Student: The target is a carrier domain-containing protein, shown here possibly as a single domain: MKDKVEGIIFAAVDGLSHVLAQPVDCTAGSETALFGAEGQLDSMSLVSLIVSVEEAVEEAFGVAIVLASEKAMSARRSPFASVASLTEHVVTLIGEHAHA

The starting design is a 92-residue minibinder: SSENAKKAFLRFLKKIRDRKDKSYLETFEAFIIQEIDEIIEKGGDNPELKKIKNELKSAIEKLIKDPDNEEAKKELLKLIVKYAELKEEILN

Modelled complex:
């Protein structure tokens, strides 16, 4: 599941080329920075990424998760900082939905 | 670019409508304010950025109170475009 989720995130990141001045550099793999002080996304490209990931997760796993929740925003560490942190956040949300 | 910013925001507005969840607006506010604050921290004080930060907060908070406020939606869209243009100016 984690590898499939990470693949979804990389595909969504690649799909951002039309909202970014230049493509995201993913050579760092899971450590690829997304949003924040060292991030490669601006606020609008992050919004687009969020929508794309939620749609792809629903297609792949049949669950409607909410990435951009108050819980995510109150977390001690931002889940949107890197591919790794976003992957863990998505996996957690899928697990919570499936466990219900 | 301002056209790309508009497209991204319109797609996000569709998500807000479909979910009927104002937490998307609250999260969007946090993202854009964090971005502006980081630009100011790295590049120094910019009065136009401070002004548009306050205008964005006001428009978003009107929509949080009343998600059906079409004038606030139009205002926010204009502010997003203006912000994208200002960012381009500062980064050039």
């Amino acid at each position: 599941m984690k590898d499939k989720v990470e693949g979804i995130i990389f595909a969504a990141v690649d799909g951002l080329s039309h909202v970014l001045a230049q493509p995201v550099d993913c050579t760092a793999g899971s450590e690829t920075a997304l949003f924040g002080a060292e991030g490669q996304l601006d606020s609008m490209s992050l919004v687009s990424l969020i929508v794309s990931v939620e749609e792809a997760v629903e297609e792949a796993f049949g669950v409607a998760i909410v990435l951009a929740s108050e819980k995510a925003m109150s977390a001690r560490r931002s889940p949107f900082a890197s591919v790794a942190s976003l992957t863990e956040h998505v996996v957690t949300l899928i697990g919570e939905h499936a466990h219900a | 670019s301002s056209e790309n910013a508009k497209k991204a925001f319109l797609r996000f507005l569709k998500k807000i409508r479909d979910r009927k969840d104002k937490s998307y607006l609250e999260t969007f506010e946090a993202f854009i304010i964090q971005e502006i604050d980081e630009i100011i921290e790295k590049g120094g004080d910019n009065p136009e950025l401070k002004k548009i930060k306050n205008e964005l907060k006001s428009a978003i908070e009107k929509l949080i109170k009343d998600p059906d406020n079409e004038e606030a939606k139009k205002e926010l869209l204009k502010l997003i475009v203006k912000y994208a243009e200002l960012k381009e100016e500062i980064l050039n």

Where do they meet?

Tutor: Mainly the binder's first two helices cover a helical stretch of the target, from Ser43 to Glu55, and nearby residues such as Phe35, Val66 and Met73. Every structure and binding outcome here is a computed prediction, not a measurement.

Student: What is the verdict on swapping binder Phe31 to Tyr and Ile32 to Tyr?

Tutor: Very detrimental, by prediction, with no reliable pose. In helix 2, Phe31 nestles among target Phe35, Leu46, Ile50, Met73 and Phe80, while Ile32 grazes target Ser43. A hydroxyl may suit that greasy pocket poorly, but either swap could be responsible.

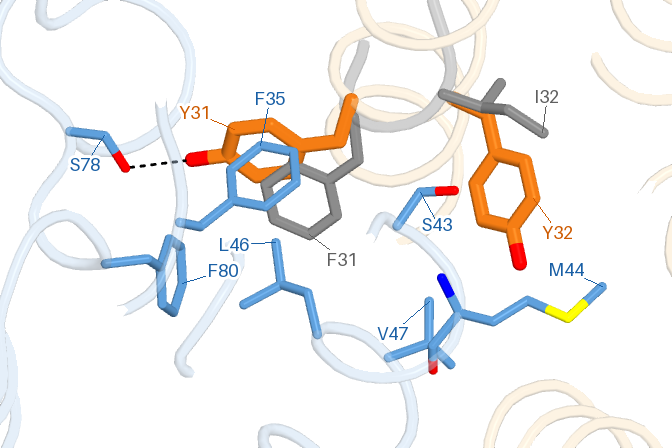
Phe31 to Tyr and Ile32 to Tyr near target Phe35, Ser43 and Phe80, with old side chains gray, new ones orange and target residues blue. The close-ups each come from a single predicted structure, whose polar contacts are dashed; a bond that most other predictions lack is treated as absent in the text.

Student: True or false: with Phe9 to Asn and Arg11 to Ile, predicted binding falls below the starting design's.

Tutor: True, far below, and no dependable pose emerges. In helix 1, Phe9 rests on target Met44, while Arg11 hydrogen-bonds to target Ser48 and Ser52 and pairs with Glu55. Asn is much less hydrophobic, and Ile cannot form those polar bonds, so both are suspects.

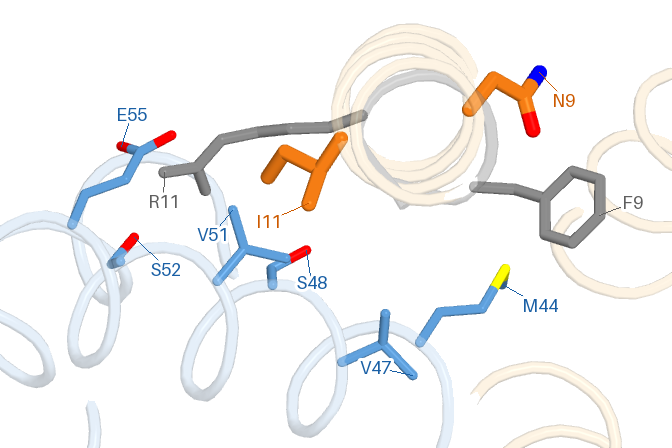
Phe9 to Asn and Arg11 to Ile near target Met44, Ser48, Ser52 and Glu55.

Student: Tell me plainly whether Phe12 to Gln helps or harms.

Tutor: It harms predicted binding and leaves the pose uncertain. Phe12, in helix 1, covers target Val47, probably a poor partner for a polar amide.

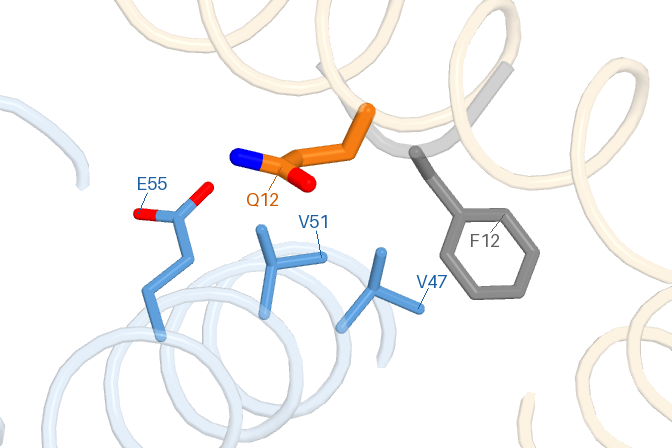
Phe12 to Gln, overlaid on the earlier pose, near target Val47 and Val51.

Student: In what direction, if any, does Ala30 to Gly move binding?

Tutor: The prediction stays about level. Either residue, in helix 2, only brushes target Met73, though binder Arg19 loses its salt bridge to target Glu54. The starting design stays.

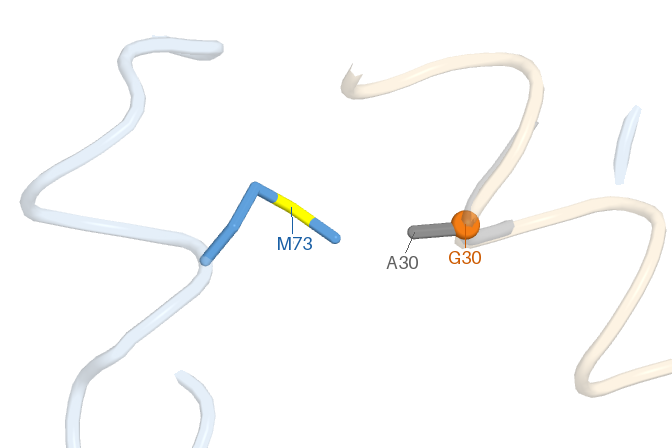
Ala30 to Gly beside target Met73.

Student: Explain briefly how Ser23 to Arg changes binding.

Tutor: It greatly boosts predicted binding. Ser23, in helix 2, hardly reaches target Ala68, whereas the longer Arg lies against target Val66. Elsewhere, binder Phe12 gains target Met44 and binder Lys15 gains Ser48, while Arg11 trades partners, so the benefit may be spread out. This becomes the best design so far, and the base for further swaps.

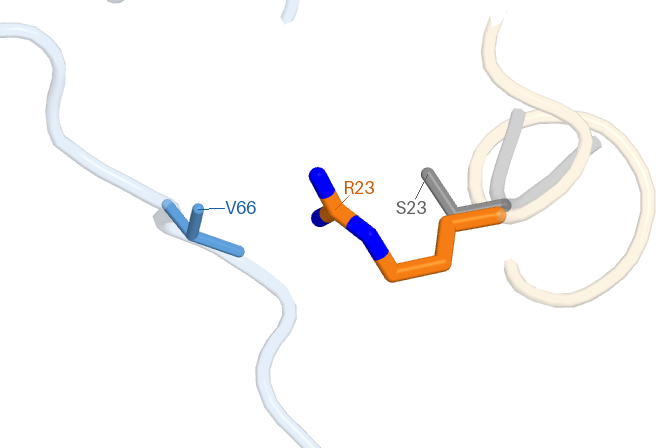
Ser23 to Arg beside target Val66, with the old binder overlaid on the new pose.

Student: Your verdict on Phe12 to Ile with Phe31 to Ile?

Tutor: Detrimental in the model, and the binder shifts. Ile12 keeps target Val47 but loses Met44, and Ile31 loses target Phe35 and Phe80. These smaller, branched side chains seem to lack the rings' reach, though their effects can't be separated.

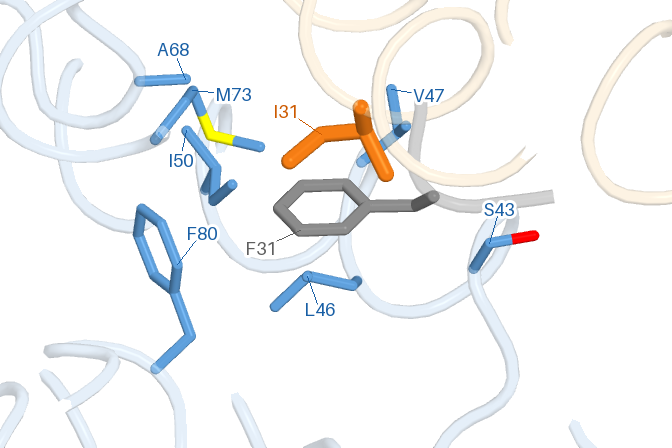
Phe31 to Ile near target Leu46, Ile50, Met73 and Phe80.

Student: True or false: with Lys15 to Gln and Tyr24 to Leu, the candidate trails the best design so far.

Tutor: True, it is predicted to bind less well. Lys15, in helix 1, lies on target Ser48 and Val51 and hydrogen-bonds to Ser52; Gln barely makes contact. Tyr24, in helix 2, covers target Val47 and Val51 and hydrogen-bonds to Glu54; Leu retains only Val51. Either loss could matter.

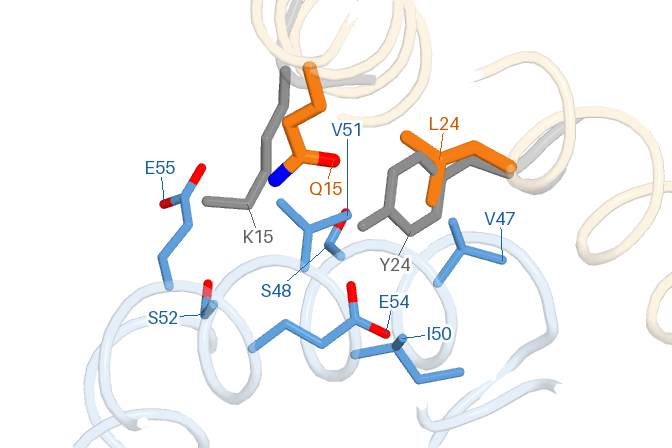
Lys15 to Gln and Tyr24 to Leu near target Val51, Ser52 and Glu54.

Student: Does Arg19 to Lys with Arg23 to Ser help or harm?

Tutor: It harms predicted binding severely. Arg19, in helix 1, forms salt bridges with target Glu54 and Glu55; Lys keeps the charge but merely skims target Ala64. Ser23 gives up target Val66, and reversing that earlier gain might explain much of the drop by itself.

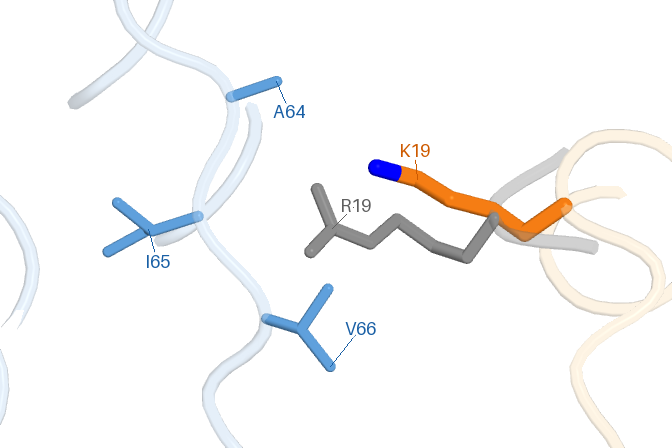
Arg19 to Lys near target Ala64 and Val66, with the old binder overlaid on the new pose.

Student: Which way, if any, does Ala8 to Phe move binding?

Tutor: Downward, the model says. Ala8, in helix 1, lightly touches target Val19 and Met44. Phe presses on both, plus Leu16, Ser45 and Ser48, but the pose shifts and binder Phe12 loses target Met44. The added bulk may displace better contacts.

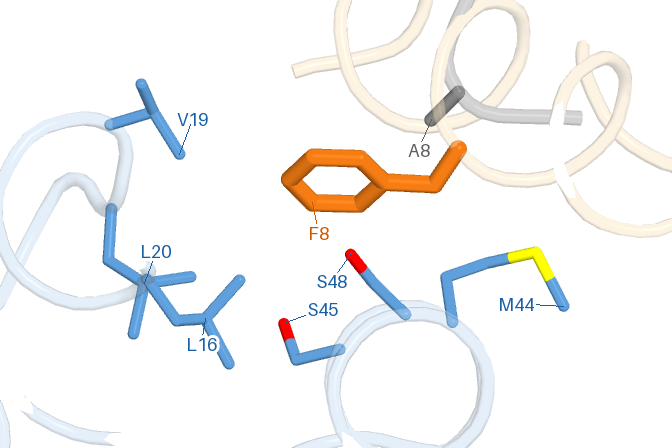
Ala8 to Phe near target Leu16, Val19 and Met44, with the old binder overlaid on the new pose.

Student: How does Lys15 to Ser with Tyr24 to Asn change binding?

Tutor: It sharply erodes predicted binding, leaving no trustworthy pose. Both replacements are short and polar, so they probably cannot cover target Val51 while reaching Ser52 and Glu54.

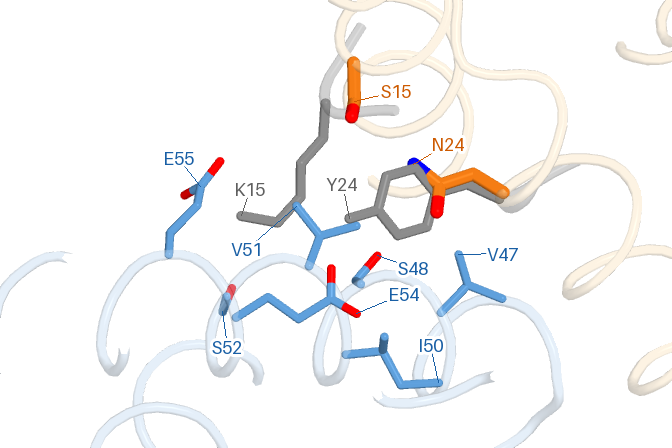
Lys15 to Ser and Tyr24 to Asn near target Val51, Ser52 and Glu54.

Student: And the verdict on Tyr24 to Phe?

Tutor: Strongly detrimental by prediction, with the pose unresolved. Only the hydroxyl goes, suggesting that its bond to target Glu54 matters. Yet the Leu24 candidate also lacks it and keeps a pose, so that bond doesn't explain the whole drop.

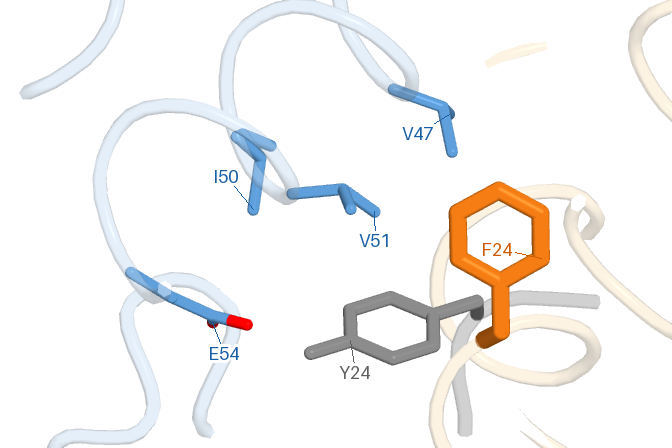
Tyr24 to Phe near target Val47, Val51 and Glu54.

Student: True or false: Phe12 to Glu binds less well than the best design so far.

Tutor: True, far less well in the model, which settles on no convincing pose. Burying a charge against target Met44 and Val47, where the ring sits, is probably costly.

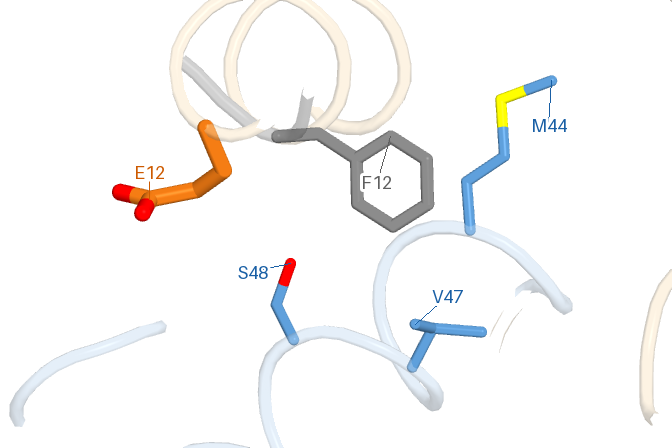
Phe12 to Glu near target Met44 and Val47.

Student: Plainly, does Phe12 to Leu help or harm?

Tutor: It harms predicted binding. Leu holds target Val47 but loses Met44, and the binder shifts. Being hydrophobic is apparently not enough; the ring's size seems to count too.

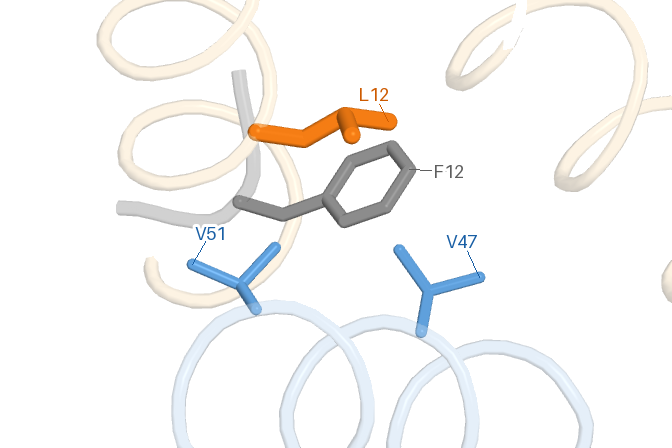
Phe12 to Leu near target Val47 and Val51, with the old binder overlaid on the new pose.

Student: In which direction, if any, does Arg23 to Thr take binding?

Tutor: Steeply downward, by prediction. Thr touches target Ser69 instead of Val66, and the pose moves. Like Ser, it may simply be too short.

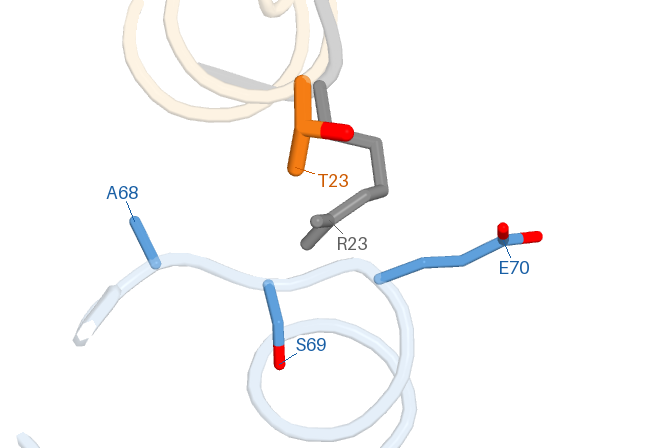
Arg23 to Thr near target Ala68, Ser69 and Glu70, with the old binder overlaid on the new pose.

Student: What do Phe9 to Met and Ile32 to Val do together?

Tutor: They erode predicted binding. Met9 still meets target Met44, and Val32 still meets target Ser43, though without Ile32's backbone hydrogen bond. Binder Phe12 also loses target Met44. These modest changes don't single out a cause.

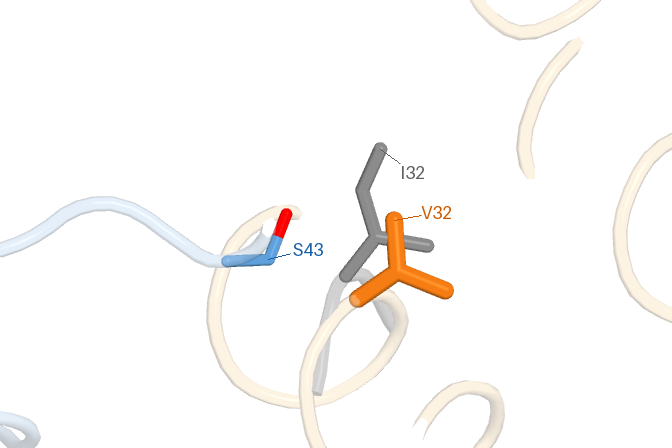
Ile32 to Val beside target Ser43.

Student: What is the verdict on Phe31 to Leu?

Tutor: Detrimental, as modelled. Leu keeps target Phe35, Leu46 and Met73 but loses Ser43, Ile50 and Phe80, and the pose shifts. It seems to underfill the pocket.

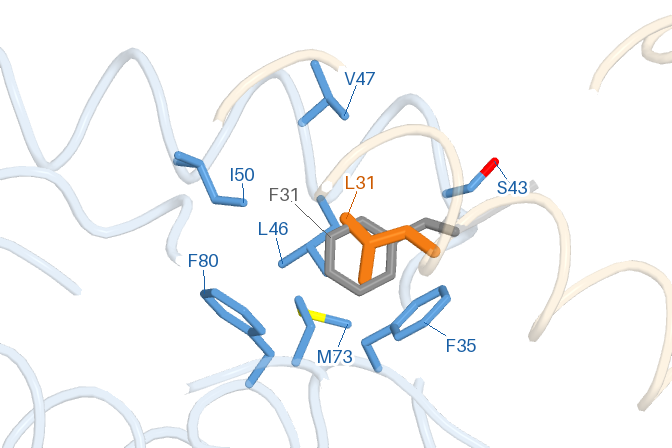
Phe31 to Leu near target Phe35, Ile50, Met73 and Phe80.

Student: True or false: with Phe28 to Glu and Glu38 to Phe, the candidate trails the best design so far.

Tutor: False; it is predicted to bind far better, and both helix 2 swaps are kept. Phe28 rests on target Ser43 and Met44; Glu preserves that contact and adds hydrogen bonds to Ser43 and the Met44 backbone. Glu38 scarcely touches target Gly36 and Ala37, whereas Phe lies against both and against target Phe35. Polar anchoring and loop coverage could each contribute, but neither swap appears alone.

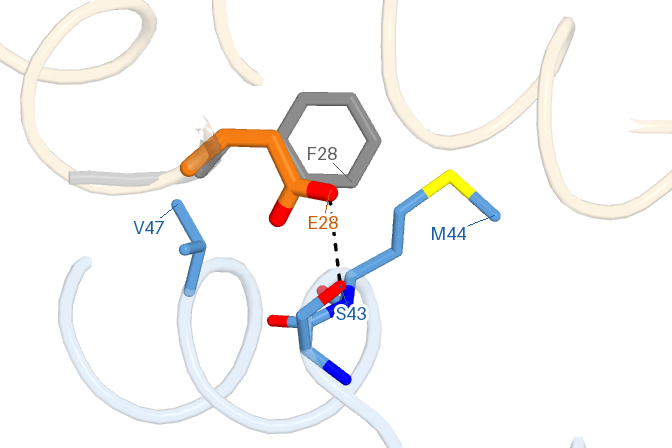
Phe28 to Glu near target Ser43, Met44 and Val47.

Student: Which design is best overall?

Tutor: The one combining Ser23 to Arg, Phe28 to Glu and Glu38 to Phe, with a confidently modelled interface and far better predicted binding than the start: SSENAKKAFLRFLKKIRDRKDKRYLETEEAFIIQEIDFIIEKGGDNPELKKIKNELKSAIEKLIKDPDNEEAKKELLKLIVKYAELKEEILN

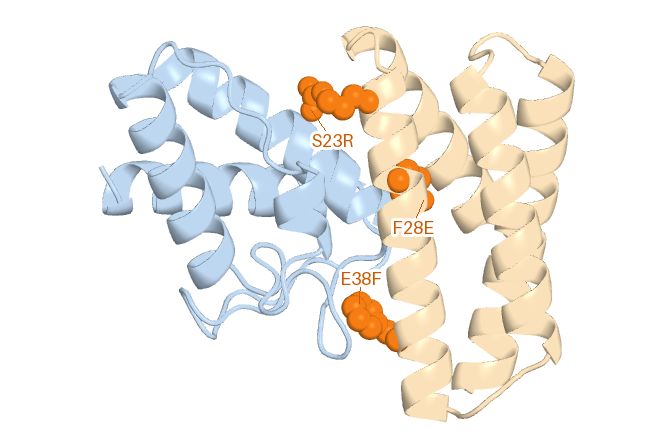
The final complex, with the target pale blue, the binder pale orange and side chains that differ from the start as orange spheres.

Student: So what does this target want from a binder?

Tutor: The predictions favor Phe at binder position 12, over target Met44 and Val47, and at 31, in the pocket lined by target Phe35, Leu46, Ile50, Met73 and Phe80. They favor Tyr24 bonding to target Glu54, and the long Arg23 reaching target Val66 and, in the final model, Glu54.

Evidence from paired swaps also supports binder Glu28 at target Ser43, Phe38 on the target's Phe35 to Ala37 loop, and keeping Lys15 and Arg19 facing target Ser52 and Glu55.

The predictions disfavor polar or smaller residues at binder position 12, smaller ones at 31, short ones at 23, a bulky ring at 8, and removing Tyr24's hydroxyl.